Side-chain changes in a minibinder against a 3-isopropylmalate dehydratase subunit

The target is the small subunit of a bacterial 3-isopropylmalate dehydratase: MSVFRGIAHVYGDNIDTDRIIPGKYTKTLDAQTLAAHVLEDLDPNFASRVRPGDVFVAGYHFGAGSSREQAAIALKVAGISVVIARSFAGIFYRNAINIGLPLVEAPDHAILDGHCVWVDLEQGLVVDETSGCVYRSARMPPVMVAILRAGGLVNYLRQYGDYEMECAAT

The starting design is a 70-residue minibinder: SEAERAQFEEVWKELKAIVDEFMEEMRENGIDTEEAKRRAKEIKNGAKNAEELVDEAADLLVAMMIKIQQ

Computed backbone of the complex, before any changes:
Amino acid sequence: MSVFRGIAHVYGDNIDTDRIIPGKYTKTLDAQTLAAHVLEDLDPNFASRVRPGDVFVAGYHFGAGSSREQAAIALKVAGISVVIARSFAGIFYRNAINIGLPLVEAPDHAILDGHCVWVDLEQGLVVDETSGCVYRSARMPPVMVAILRAGGLVNYLRQYGDYEMECAAT
Amino acid sequence: SEAERAQFEEVWKELKAIVDEFMEEMRENGIDTEEAKRRAKEIKNGAKNAEELVDEAADLLVAMMIKIQQ
């Protein structure tokens, strides 16, 4: 699926990986534990409020910090279908591709918390249905959509059993 | 080991197919692919194992996606 629709959970700039998932939880491979504690320090009610299919929205420099995939896993398993940000740290972009979390860069977005948003990855569209605003992003190549649909680069590669550990969120 | 070498080659075969599809998308958009070709060769020749291949290929895919956006 390359089209997503959900309620937007909106946060600000410079949300690093320690703010996405506190470091004390990154020693586990249990994706459900990571999801239960996602954003624990930034918004302790996020994990209980988020519903499957919802959209995470951020500002500049989302995902800076360590190279830990656990932050992307935590967001995905908590129910986030796509992350929209004004910009992403390159390491977070790579981590998201590896675990199948769609990322959309929309530097001019003005999405407000609680708005209903839909995203079309292949057309490069972000639509805030509540405000009526439309934001454009880059169109995603079909092979990248296939990677994300498979649950990440490792899953798409059909890695021999040894590589399933890199994709613990599945 | 022989098992590790076989895994390396299988992973590279799949990664190269993905990289080639991205380069075709770049060419269809008029974007030069020679640097991407050189990086792909450097990744194959320099990576020590399949995990490193995947890490380095992901970086290349991100770079190619950025160029397609321009």

Every structure and outcome described here is a computed prediction, with no measurement behind it.

The first variant has leucine in place of Phe22, a residue of the binder's first helix that rests against the target's Pro141, Val143 and Met144. Predicted binding is improved, and this becomes the working design. Leucine keeps the same partners, which suggests that a smaller aliphatic side chain fits this nonpolar patch more comfortably than a rigid ring.

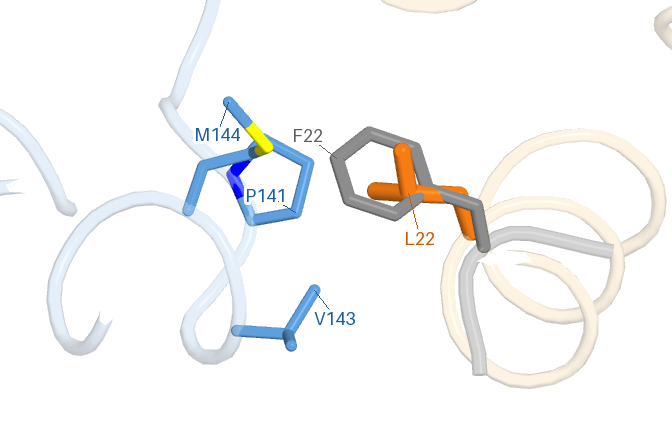
Leucine (orange) in place of the binder's Phe22 (gray), with target residues Pro141, Val143 and Met144 in blue. These views use one predicted model apiece and draw its polar contacts as dashes; only those that persist from model to model count as bonds in the text.

Arginine in place of Glu10 reverses the charge of a first-helix residue that only grazes the target's Gly161 and Asp162. The change is expected to hurt and is set aside. Despite the nearby acid, the arginine finds no lasting partner, and the contacts offer no clear reason for the decline.

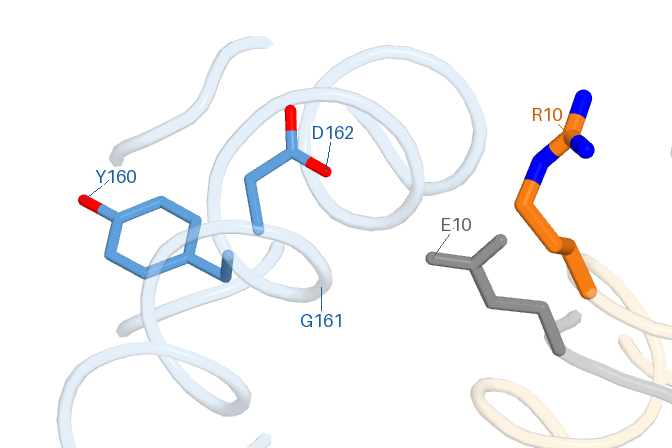
Arginine in place of Glu10, near target residues Tyr160, Gly161 and Asp162.

Glutamate in place of Leu22 alters the side chain lying on the target's Pro141, Val143 and Met144. Predicted binding is greatly reduced, so leucine stays. The binder can no longer be placed on the target with confidence, probably because burying a carboxylate among nonpolar groups strips away its water without compensation.

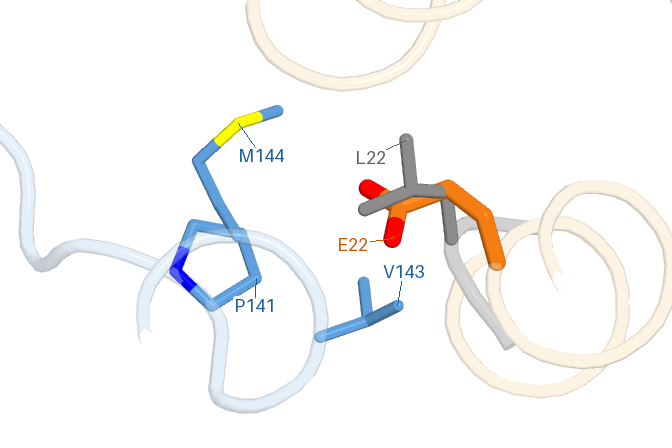
Glutamate in place of Leu22, with the target's Pro141, Val143 and Met144.

The next variant has valine in place of Ile18 and lysine in place of Glu25, both in the first helix. Ile18 touches the target's Val143, Ile147 and Tyr156, and Glu25 its Pro141. Together the changes reduce predicted binding, and neither is kept. Lysine still meets Pro141, whereas valine reaches only Val143. Lost hydrophobic packing is a plausible cause, although the charge reversal may contribute.

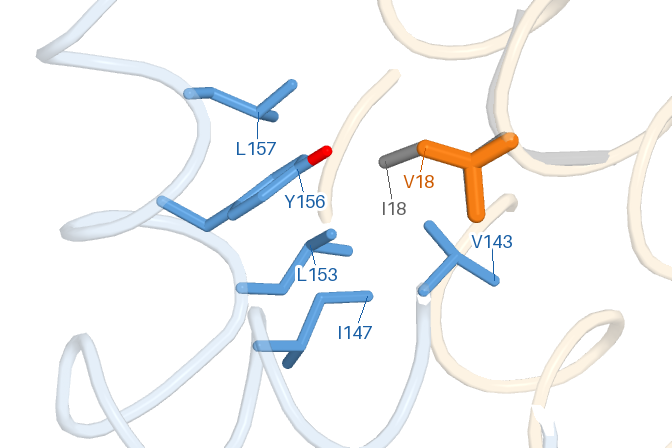
Valine in place of Ile18, with target residues including Val143, Ile147 and Tyr156.

Leucine in place of Glu14 is paired with methionine in place of Leu22. From the first helix, Glu14 brushes the target's Leu157 and Tyr160, while Leu22 covers its Pro141, Val143 and Met144. Predicted binding is essentially unchanged, and the working design stands. Leu14 settles against Leu157 and Tyr160, and methionine retains the old partners. Both changes may be tolerated, or their effects may cancel.

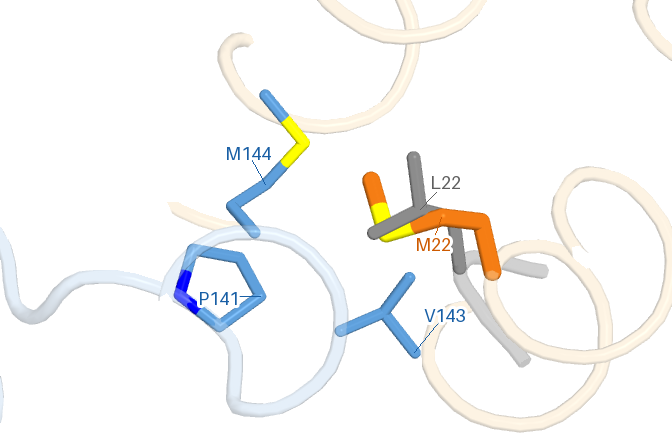
Methionine in place of Leu22, beside the target's Pro141, Val143 and Met144.

In the binder's third helix, alanine in place of Val62 shortens a side chain that lies against the target's Arg94. Predicted binding is greatly improved, and the change is carried forward. Alanine touches the target's Tyr93 as well as Arg94, and the binder's Gln69 gains a hydrogen bond to the target's Leu103 backbone and a contact with its Glu105. Removing the branched side chain probably lets the helix seat more closely.

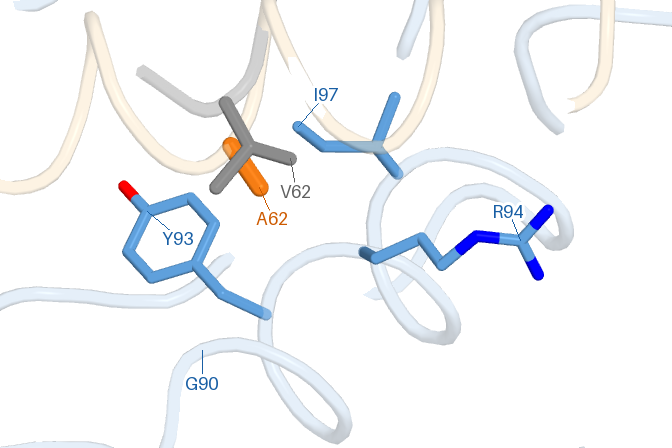
Alanine in place of Val62, with target residues Gly90, Tyr93, Arg94 and Ile97.

Another variant combines alanine in place of Glu21 with valine in place of Asn49. Glu21, in the first helix, leans on the target's Val143 and hydrogen-bonds to its backbone; Asn49, in a loop, has no consistent target partner. The pair is expected to hurt considerably and is dropped. Alanine still touches Val143 but loses the hydrogen bond. Val49 reaches the target's Cys167 and Ala168, and the binder's Val11 and Glu14 also gain contacts. The lost bond may outweigh these additions, or valine may strain the loop.

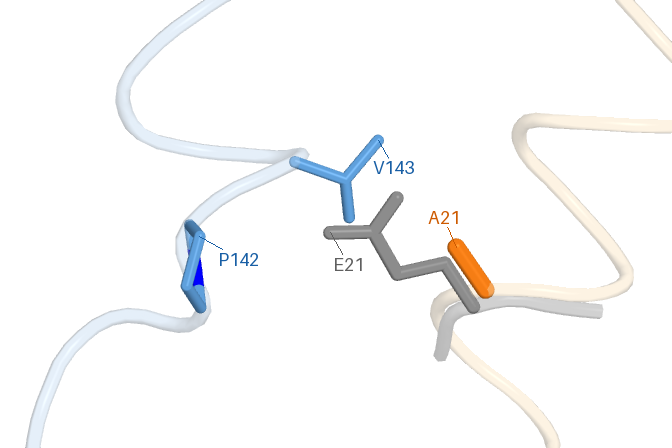
Alanine in place of Glu21, next to the target's Pro142 and Val143.

Arginine in place of Gln7 comes with glutamate in place of Asp55. Gln7, early in the first helix, contacts the target's Tyr163, and the backbone of Asp55, in the third, hydrogen-bonds to the target's Arg94. Predicted binding stays about level, and neither is adopted. Arginine loses hold of Tyr163, while the bond to Arg94 survives, presumably because it does not rely on the binder's side chain.

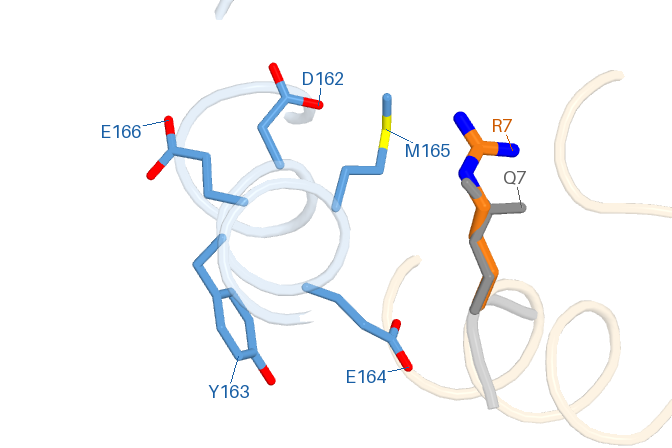
Arginine in place of Gln7, alongside target residues Asp162 to Glu166.

Arginine in place of Glu10 is now combined with valine in place of Glu14. In the working design Glu10 skims the target's Tyr160, and Glu14 rests on it. Predicted binding is improved, and both changes are retained. Arg10 forms a salt bridge with the target's Asp162, Val14 nestles among its Tyr156, Leu157 and Tyr160, and the binder's Val11 also reaches Leu157. Since arginine alone is unfavorable in an earlier design, its value seems to depend on its surroundings. Nonpolar packing by Val14 may position it, but that valine is never tested alone.

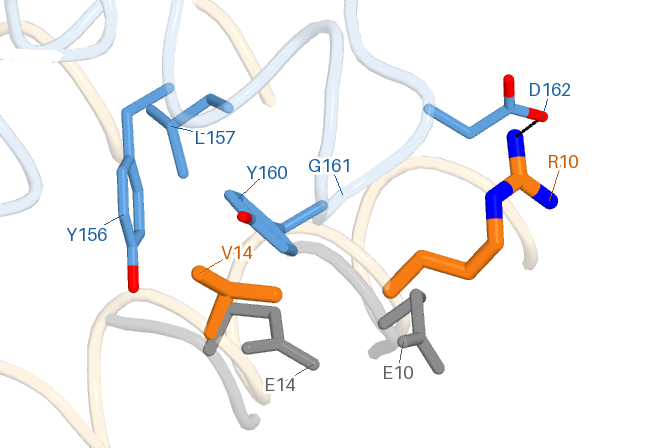
Valine in place of Glu14 and arginine in place of Glu10, with target residues including Tyr156, Leu157, Tyr160 and Asp162.

Asparagine in place of Gln70 shortens the binder's last residue, which makes only glancing contact with the target's Glu105. With predicted binding effectively unchanged, glutamine remains. Asparagine is just as marginal a partner, so this position probably contributes little, although the binder's Gln69 does lose a hydrogen bond to the Glu105 backbone.

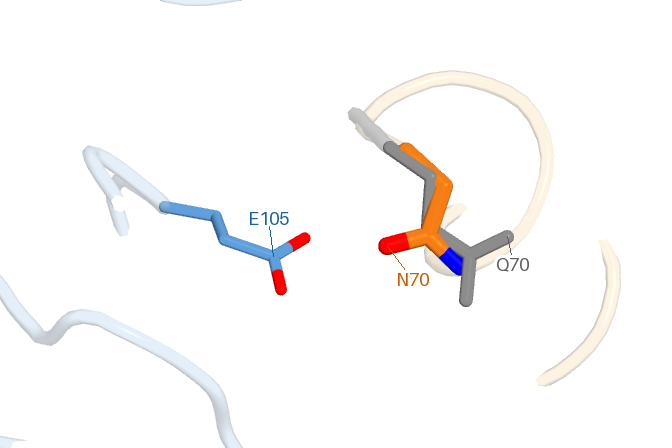
Asparagine in place of Gln70, near the target's Glu105.

Serine in place of Ala58 is tried with methionine in place of Gln70. Ala58, in the third helix, sits against the target's Arg94, and Gln70 grazes its Glu105. The pair is expected neither to help nor to hurt and is left out. Serine hydrogen-bonds to Arg94, while methionine stays peripheral. The new bond may only repay the cost of taking a hydroxyl out of water.

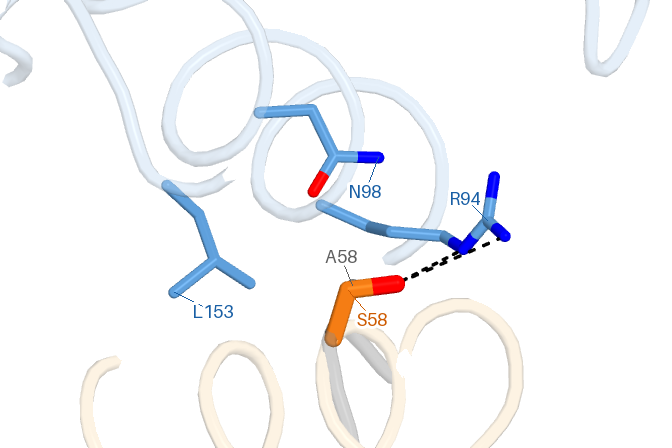
Serine in place of Ala58, with target residues Arg94, Asn98 and Leu153.

Phenylalanine in place of Ile18 accompanies leucine in place of Gln70. Ile18 lies among the target's Val143, Ile147 and Tyr156, and Gln70 hardly reaches its Glu105. Predicted binding falls sharply, and the variant is discarded. The ring adds the target's Leu153 to its partners, but the binder's Val14, Ala58 and Leu61 lose the target's Tyr160, Arg94 and Leu153, respectively. As Leu70 remains marginal, the likelier explanation is that the ring props the surfaces apart.

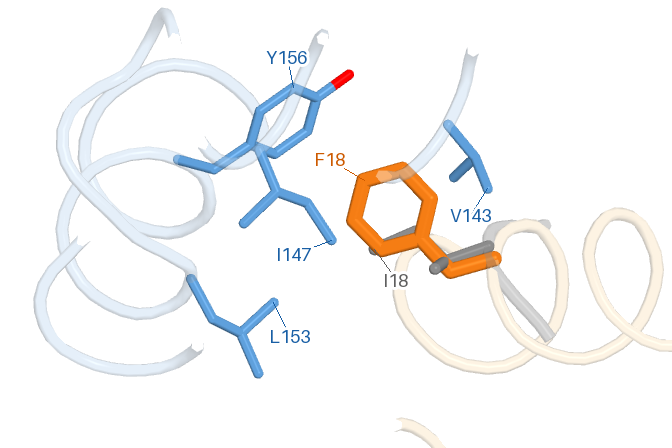
Phenylalanine in place of Ile18, among the target's Val143, Ile147, Leu153 and Tyr156.

The following variant has aspartate in place of Glu25, which touches the target's Pro141, and glutamate in place of Ala50, which meets its Tyr163 from the third helix. Predicted binding is much the same, and neither change is taken up. Aspartate keeps Pro141, Glu50 has no stable partner, and the binder's Arg10 loses its packing against the target's Asp162. These outlying contacts appear to matter little.

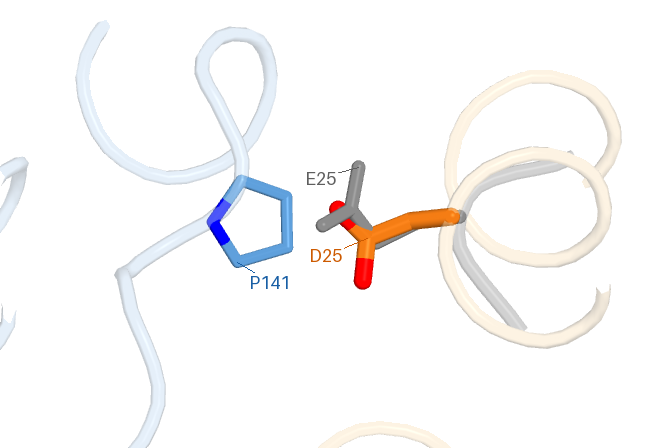
Aspartate in place of Glu25, beside the target's Pro141.

Isoleucine in place of Val11 is combined with serine in place of Asp55. Val11 contacts the target's Leu157 and Tyr163, and the Asp55 backbone bonds to its Arg94. Predicted binding is about unchanged, leaving the working design as it is. Isoleucine adds the target's Gly161, and serine adds a hydrogen bond to Arg94. The binder's Gln7 gains a bond to the target backbone at Glu164 while Gln69 loses one at Glu105, so gains and losses may balance.

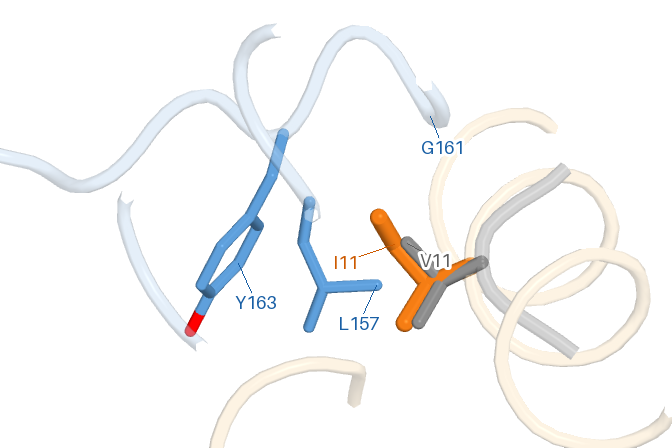
Isoleucine in place of Val11, with target residues Leu157, Gly161 and Tyr163.

Tyrosine in place of both Leu15 and Leu22 alters two first-helix residues, one touching the target's Leu157 and the other its Pro141, Val143 and Met144. Predicted binding is greatly reduced, and both leucines stay. No reliable arrangement of the complex emerges. Bulky rings with polar tips probably fit poorly here, though either change could be responsible.

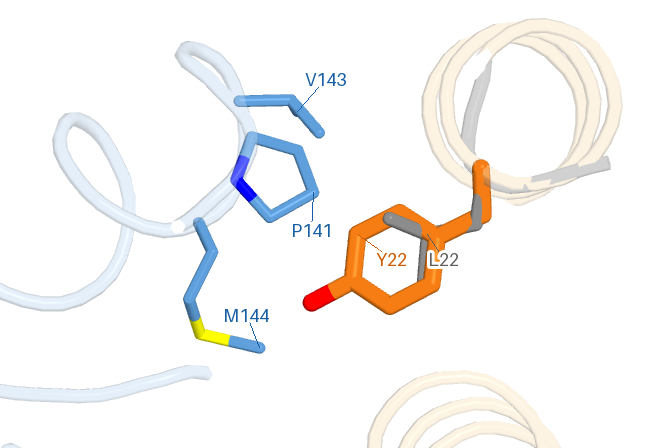
Tyrosine in place of Leu22, with the target's Pro141, Val143 and Met144.

Methionine in place of Gln7 replaces an amide lying against the target's Tyr163. It makes no appreciable difference to predicted binding and is not kept. Methionine touches Tyr163 and the neighboring Glu164, perhaps too near the rim of the interface to matter.

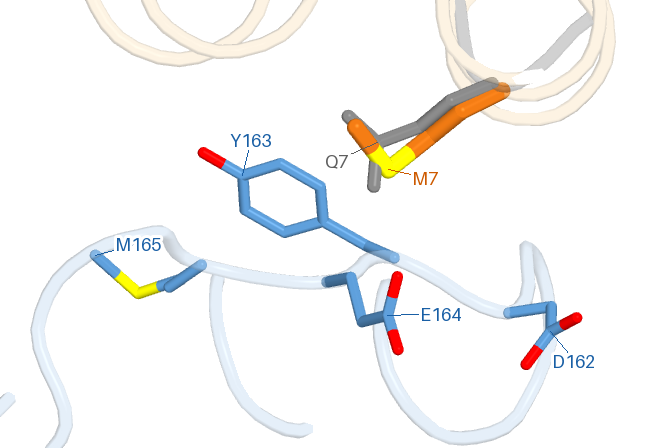
Methionine in place of Gln7, alongside target residues Asp162 to Met165.

The best design overall has arginine in place of Glu10, valine in place of Glu14, leucine in place of Phe22 and alanine in place of Val62. Its interface is modelled with confidence, and its predicted binding is greatly improved over the start. Its sequence is: SEAERAQFERVWKVLKAIVDELMEEMRENGIDTEEAKRRAKEIKNGAKNAEELVDEAADLLAAMMIKIQQ

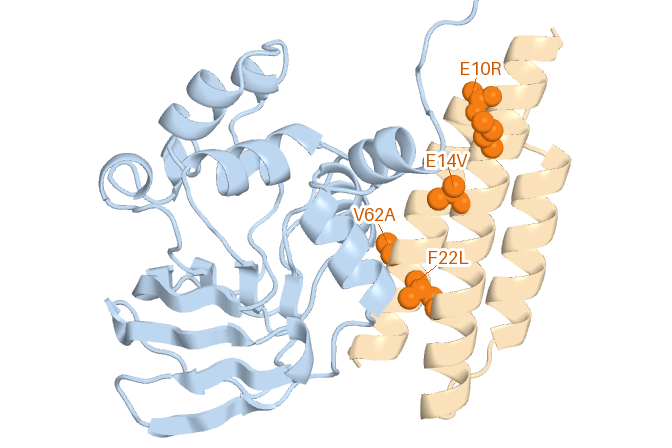
The final complex, with the target in pale blue, the binder in pale orange and the side chains that differ from the start as orange spheres.

Against this target, the predictions favor medium-sized aliphatic side chains along the binder's first helix: Leu22 on the target's Pro141, Val143 and Met144, Ile18 on its Val143, Ile147 and Tyr156, and Val14 and Leu15 around its Leu157. Arg10, opposite the target's Asp162, is favored in company with Val14. On the third helix they favor a small residue at position 62, against the target's Tyr93 and Arg94, in an arrangement where the binder's Asp59 pairs with Arg94 and its Gln69 bonds to the target backbone. Binder positions 7, 55 and 70 appear tolerant. The predictions argue against an acid at position 22 and, less certainly because the changes come in pairs, against shrinking or enlarging Ile18, tyrosines at 15 and 22, and alanine at 21 with valine at 49.